Designing an antibody against UPF0102 protein A0U89_06760

The target was UPF0102 protein A0U89_06760 from Acetobacteraceae: MSYRTGLAAEERAASLLVQEGWEILARRVRTPFGELDLIAANNEMLLMVEVKRRATLVDAAFSVSRRQAERLLAATDFILQTKPDWQREDTRFDILILDAELRVRRVKDALRLM

Its site spanned a helix, the following loop and strand, and the chain's tail, mixing hydrophobic, polar and charged side chains.

The starting binder was an antibody Fv: VH: EVQLQQSGPVLVKPGASVKISCKASGYTSTFFFMHWVRQSNGKSLEWIGRISAYSGGTSYKHNFKDKASLTVDKSSSTAYMELHSLTSEDSAVYYCARNTFGYWGQGTTLTVSS VL: QAVVTQESALTTSPGETVTLTCRSSTGAVTDGNSANWVQEKPDHLFTGLIAGTSNRFPGVPARFSGSLIGDKAALTITGAQTEDEAIYFCALNYDLHWVFGGGTKLTVL

This is the structural model for those sequences.
């Protein structure tokens, strides 16, 4: 059940990004620094999206830990060294938090809080 | 608005070393990569190298590998280029450029004169 | 060593469509070369126009577009304006190294 819920959460997140006008470049991208959940882009921005599942959609307290932020930045740096055509002038890190009913809370620009 | 502010013009003798700074400022001053490029005699551009703000990893054009040393201070959003063993052929305007060459510094004129 | 070649100069008129090209000495330009286009205006004012072959930077007018045409990267200005008179450089990525072309001086008369 949790495996199927995980795939459903990622599909829901990807669908929302497409509805907002993002192109999905890749999903579940492995790097030496860990796996990135979703990578999307438009002409101006590369969007790194982490998908988190929670029992409830808790406000404001969902931020990226220092350790996870360091992992995300290292993984992104690795990807851009190997795929320069994915780079955009701006990069943003968002968190999409989904509950069991696939209701969504979005934390935009989550790494700026560091 | 992103602004890249470079250190001022430099006049030195052959054999000297210099260190040029490039400070990113503005609301979105962070960067993944800083590139360094020179323009000789107002003509062609030569890419020197780039540095990752997050890993410190560098990539240099082969002929600059022993000429340039790139560093970055993430806390101040400042990139540095040290140029070694200068000759008159290194006289040029040196630019920093952010990420995918969207934003450029104002240039630092280096004159190497005996 | 890769050499990137551009037209040295092109002349156009306001309202016309002009295409600048960017050729690689190593073969056909592909998306993997991540072609970038940069504009230089007087007093060494450099700004990016296009990255990753076709991705227009924020604030760049829609008349600028990037593409691959045949074996080259291309910058097309659809409906050129007098303020587009500038020098245009392309840059191609080769295994994490960048090589700039010699620049195209565009004159708009």
């Amino acid at each position: 059940m949790s495996y199927r819920t995980g795939l459903a959460a990622e599909e829901r997140a990807a669908s929302l990004l497409v509805q907002e006008g993002w192109e999905i470049l890749a999903r579940r991208v492995r790097t030496p620094f860990g796996e990135l959940d979703l990578i999307a882009a438009n002409n101006e921005m590369l969007l790194m999206v982490e998908v988190k599942r929670r029992a409830t959609l808790v406000d404001a307290a969902f931020s990226v830990s220092r350790r996870q932020a360091e992992r995300l930045l290292a993984a992104t740096d690795f990807i851009l060294q190997t795929k320069p055509d994915w780079q955009r002038e701006d990069t943003r890190f968002d968190i999409l938090i989904l509950d069991a009913e696939l209701r969504v809370r979005r934390v935009k620009d989550a790494l700026r809080l560091m | 608005e992103v602004q890249l502010q470079q250190s001022g013009p430099v006049l030195v003798k052959p054999g000297a070393s210099v260190k040029i700074s490039c400070k990113a400022s503005g609301y979105t001053s962070t960067f993944f990569f800083m590139h360094w490029v020179r323009q000789s005699n107002g003509k062609s551009l030569e890419w020197i190298g780039r540095i990752s703000a997050y890993s410190g990893g560098t990539s240099y054009k082969h002929n600059f590998k022993d000429k340039a040393s790139l560093t970055v201070d993430k806390s101040s959003s400042t990139a540095y280029m040290e140029l070694h063993s200068l000759t008159s052929e290194d006289s040029a305007v040196y630019y920093c450029a952010r990420n995918t060459f969207g934003y450029w510094g104002q240039g630092t004129t280096l004159t190497v004169s005996s | 060593q890769a050499v990137v070649t551009q037209e040295s100069a092109l002349t156009t008129s306001p309202g016309e469509t002009v295409t600048l090209t960017c050729r690689s000495s190593t073969g056909a330009v592909t998306d993997g070369n991540s072609a970038n286009w940069v504009q230089e205006k007087p007093d060494h004012l450099f700004t990016g126009l296009i990255a990753g072959t076709s991705n227009r930077f924020p604030g760049v007018p829609a008349r600028f577009s990037g593409s691959l045409i045949g074996d080259k990267a291309a910058l097309t200005i659809t409906g050129a304006q007098t303020e587009d008179e500038a020098i245009y450089f392309c840059a191609l990525n080769y295994d994490l190294h960048w090589v700039f072309g010699g620049g195209t001086k565009l004159t708009v008369l």

Numbering runs sequentially along each chain, and residues labelled heavy-chain or light-chain are the antibody's. All structures and binding changes were computed, not measured.

Trial 1, heavy-chain Y27D/N99R, was predicted to diminish binding greatly. The tyrosine had hydrogen-bonded to target R112, and the asparagine to the backbone of target E89. Losing those bonds may have mattered, but the variant could not be placed reliably.

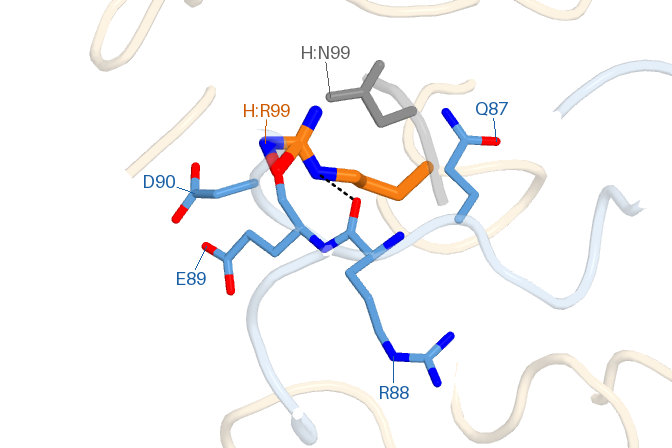
Heavy-chain N99R is shown with the old side chain gray, the new one orange, and target Q87, R88, E89 and D90 blue. Here and below, any dashes link polar atoms that lie close in one sampled model; the description keeps to bonds found in a majority of the models.

In trial 2, heavy-chain F101R/light-chain R56Y sharply diminished predicted binding. The original residues had only grazed target E89 and N43, respectively. With no dependable model of the new complex, the contacts offered no explanation.

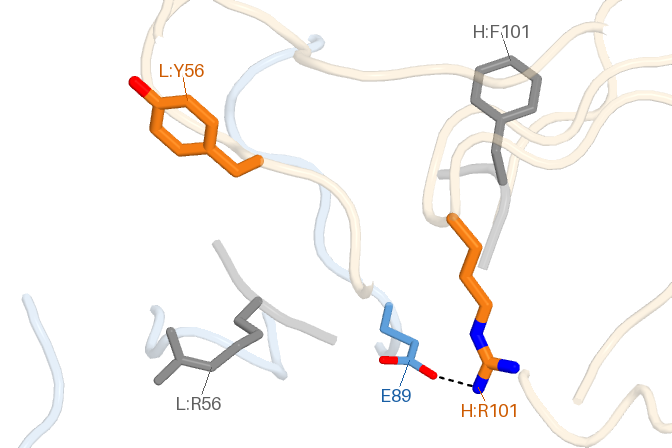
Heavy-chain F101R/light-chain R56Y appears with target E89.

Trial 3 introduced heavy-chain S52R/F101L, also predicted to diminish binding greatly. The serine had hydrogen-bonded to target D77. Arginine may have been too long there despite its complementary charge, though the edits were paired and the new geometry uncertain.

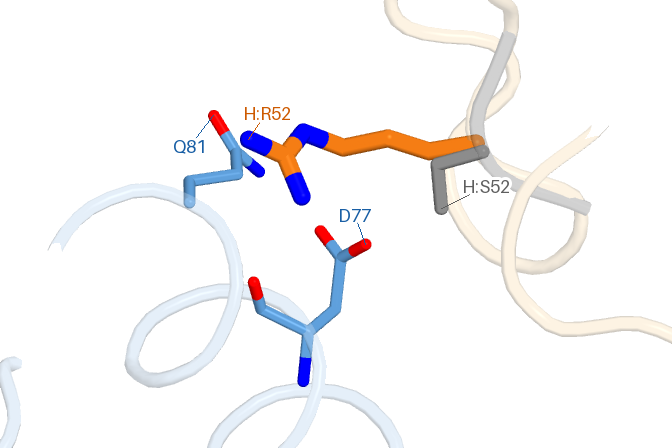
Heavy-chain S52R is laid onto the earlier design's pose, with target D77 and Q81.

Trial 4, heavy-chain F33N/T100S, was predicted to boost binding. Phenylalanine had rested against target L80 and Q87, whereas asparagine hydrogen-bonded to Q87. Serine exchanged threonine's bonds to target E89 for one to the Q87 backbone. Polar partners plausibly suited that glutamine. Both edits entered the incumbent, the best design so far.

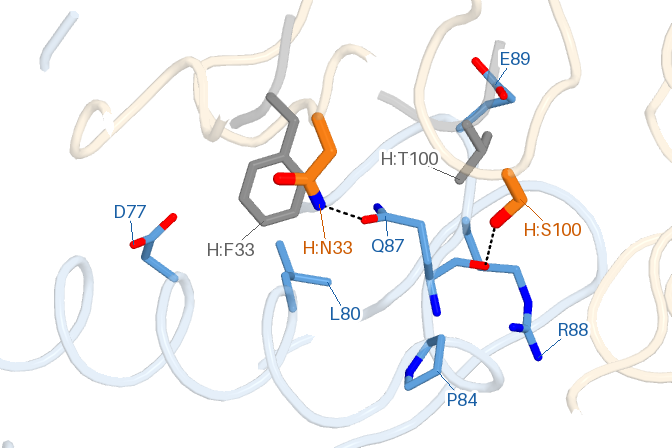
Heavy-chain F33N/T100S is shown with target L80, Q87 and E89.

With heavy-chain S52Y/light-chain F57L, trial 5 diminished predicted binding steeply. Tyrosine lay against target D77, L80 and Q81 without serine's bond to D77, while leucine largely gave up phenylalanine's contact with target E89. Broader packing apparently did not compensate.

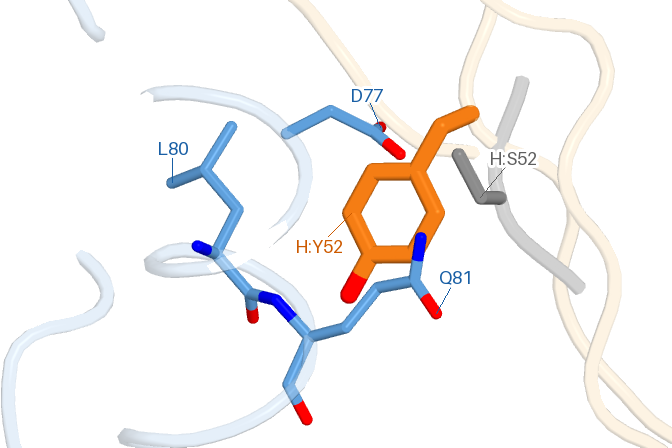
Heavy-chain S52Y appears with target D77, L80 and Q81.

Trial 6, heavy-chain S55T/S100K, was expected to diminish binding severely. The serines had hydrogen-bonded to target D77 and the Q87 backbone, respectively. Branching or extra length may have crowded these spots, but no trustworthy structure emerged.

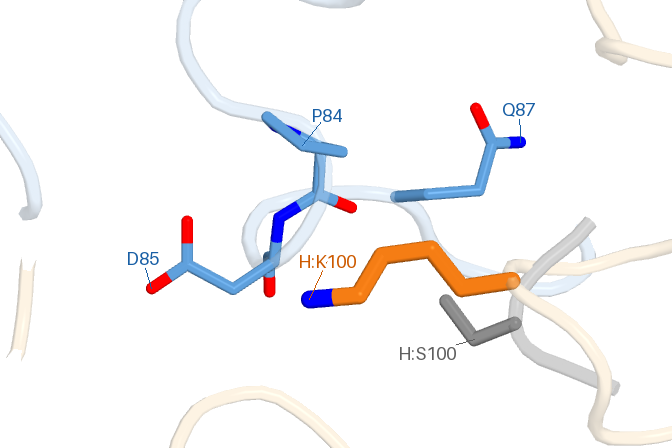
Heavy-chain S100K is drawn with target P84, D85 and Q87.

In trial 7, heavy-chain T30K/light-chain N55R boosted predicted binding. Lysine hydrogen-bonded to the backbone of target M114, a residue threonine had simply touched. Arginine turned a glancing contact into bonds to the target D85 and Q87 backbone, despite positive R88 nearby. Long donors reaching backbone oxygens probably helped, and both joined the incumbent.

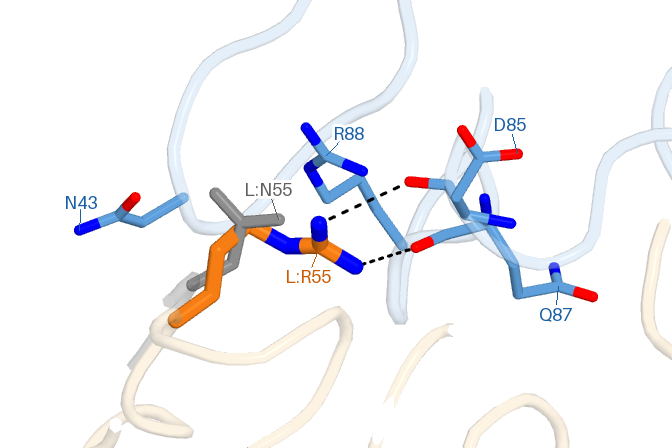
Light-chain N55R is shown with target D85, Q87 and R88.

Trial 8 brought heavy-chain S55R/light-chain L96F, predicted to diminish binding greatly. Arginine pressed against target F33, A74 and D77 but lacked serine's hydrogen bonds to D77 and Q81, a likely cost. Phenylalanine kept leucine's contact with target T82 and lost P84.

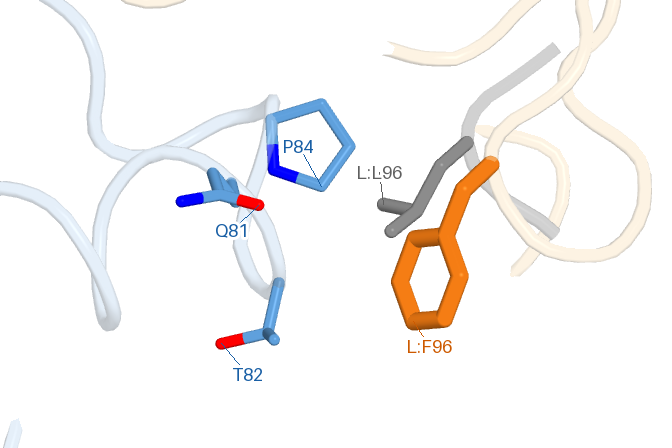
Light-chain L96F appears with target Q81, T82 and P84.

Trial 9, heavy-chain F31N/light-chain P58N, left predicted binding essentially unchanged. The heavy-chain asparagine surrendered packing along the target helix, while the light-chain one added a hydrogen bond to target E44. Heavy-chain R50 gained a salt bridge to target D77. Gains and losses perhaps cancelled, and the incumbent stayed.

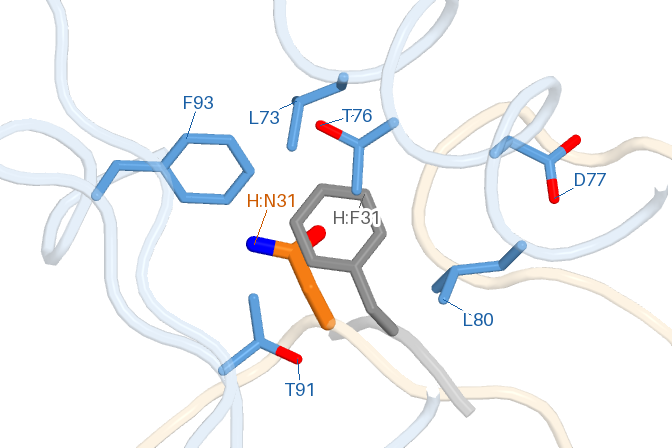
Heavy-chain F31N is drawn with target L73, T76, D77 and L80.

In trial 10, heavy-chain F31Y/light-chain F57L was predicted to boost binding. Tyrosine kept target L73 but traded other helix contacts for F93 and a hydrogen bond to the L111 backbone. Leucine lost contact with target E89. The tyrosine seemed the likelier contributor, though neither edit was tested alone. Both entered the incumbent.

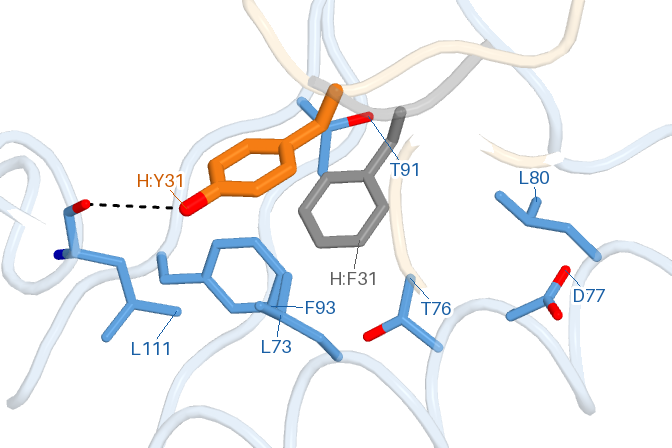
Heavy-chain F31Y is shown with target L73, F93 and L111.

Trial 11, heavy-chain S29R/S55Y, diminished predicted binding. Where serine had touched target D90, arginine formed salt bridges with D90 and D109. However, heavy-chain positions 55 and 52 both lost their hydrogen bonds to target D77, which may have outweighed the new charge pairs.

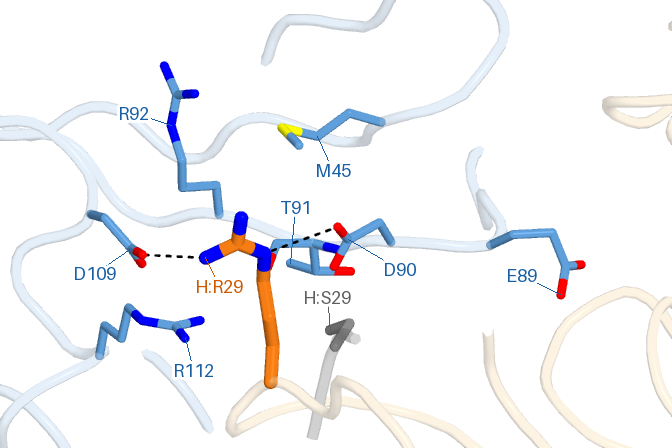
Heavy-chain S29R appears with target D90, R92 and D109.

Heavy-chain Y54N/light-chain S34N, in trial 12, was predicted to diminish binding sharply. Tyrosine had covered target L73, T76, L80 and T91 and hydrogen-bonded to Q87 and T91. Its replacement scarcely reached the helix, probably leaving that surface exposed. The light-chain edit swapped a bond to target D85 for one to the P84 backbone.

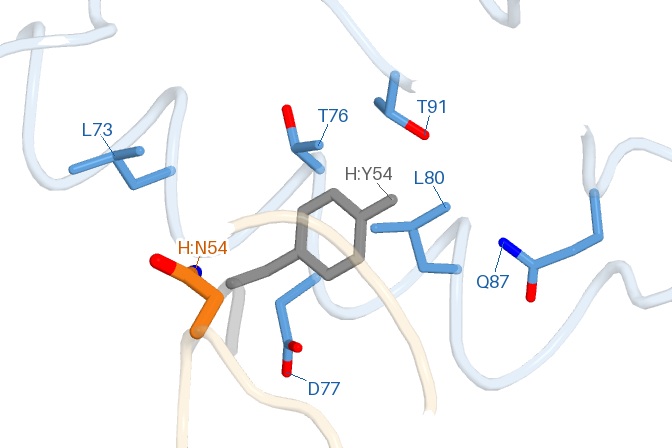
Heavy-chain Y54N is drawn with target L73, T76, L80, Q87 and T91.

Trial 13, heavy-chain K30L/light-chain P58L, made little difference to predicted binding. Lysine's bonds to the target R112 and M114 backbone disappeared, suggesting they were dispensable here. The light-chain leucine touched target N43 and E44 as proline had. The incumbent was retained.

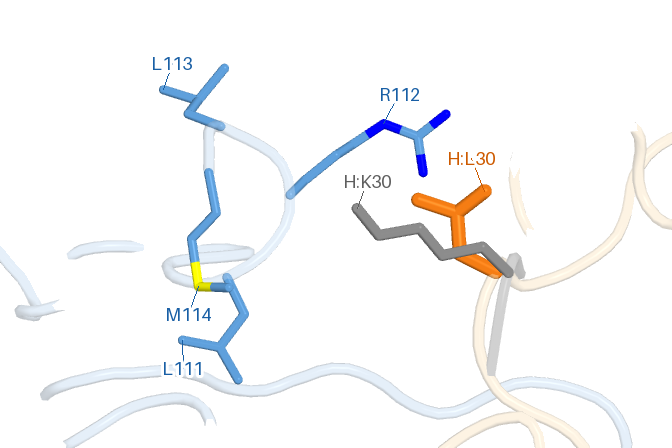
Heavy-chain K30L is shown with target L111 through M114.

In trial 14, heavy-chain S52P/S59T was expected to diminish binding. Proline, lacking a donor, touched target D77 without serine's hydrogen bond. Threonine turned a faint contact with target Q81 into a bond, but heavy-chain Y54 lost helix contacts, perhaps because proline reshaped its loop.

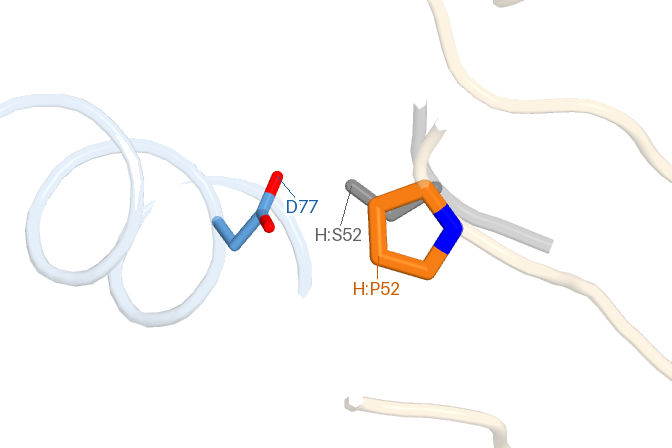
Heavy-chain S52P appears with target D77.

Trial 15, heavy-chain S59Y/light-chain S34D, diminished predicted binding. Tyrosine found no lasting partner where serine had brushed target Q81. Aspartate replaced a hydrogen bond to target D85 with a neighbouring negative charge, making repulsion a plausible cause.

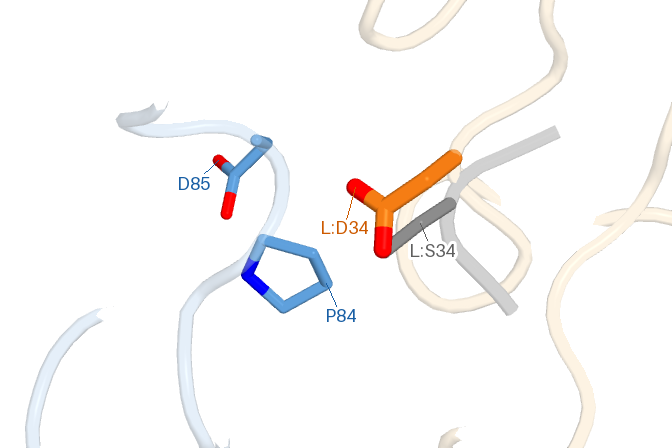
Light-chain S34D is drawn with target P84 and D85.

Trial 16 combined heavy-chain K30F/Y54V and was predicted to diminish binding greatly. Phenylalanine traded lysine's backbone bonds for packing against target L73, F93, L111 and R112, while heavy-chain Y31 lost its contacts there. Valine retained only target L73. Displacing one tyrosine and removing another probably cost more than the new ring supplied.

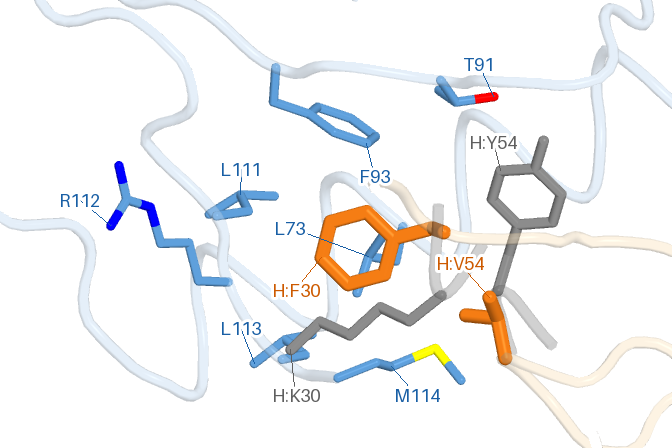
Heavy-chain K30F/Y54V is shown with target L73, F93, L111 and R112.

The best design came from trial 10 and carried heavy-chain T30K/F31Y/F33N/T100S and light-chain N55R/F57L. Together these edits were predicted to boost binding greatly over the start.

Its sequence was: VH: EVQLQQSGPVLVKPGASVKISCKASGYTSKYFNMHWVRQSNGKSLEWIGRISAYSGGTSYKHNFKDKASLTVDKSSSTAYMELHSLTSEDSAVYYCARNSFGYWGQGTTLTVSS VL: QAVVTQESALTTSPGETVTLTCRSSTGAVTDGNSANWVQEKPDHLFTGLIAGTSRRLPGVPARFSGSLIGDKAALTITGAQTEDEAIYFCALNYDLHWVFGGGTKLTVL

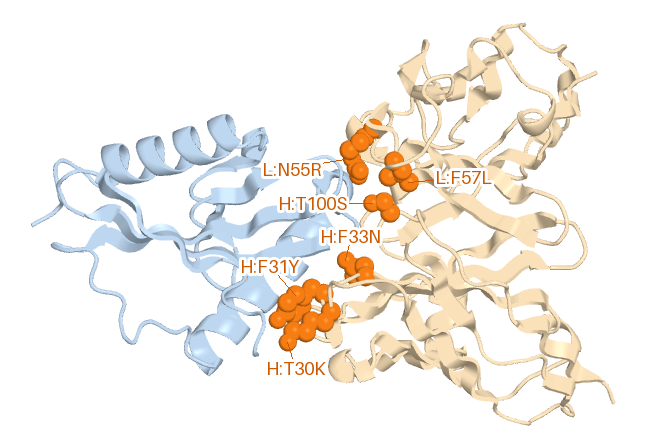
The final complex shows the target in pale blue, the binder in pale orange, and side chains changed from the start as orange spheres.

What did this target want? Because edits came in pairs, individual preferences remained inferences. The predictions favored aromatic rings with hydroxyls at heavy-chain 31 and 54, covering the target surface around L73, L80 and F93. At target D77 they favored small donors, heavy-chain S52 and S55, alongside a salt bridge from heavy-chain R50. The target loop from D85 to E89 suited polar or positive partners: heavy-chain N33, R98 and N99, and light-chain S34 and R55. Heavy-chain 30 and light-chain 58 appeared more tolerant.

The predictions argued against replacing either serine at target D77, shrinking heavy-chain Y54, crowding heavy-chain Y31 with another ring, or placing an acid beside target D85.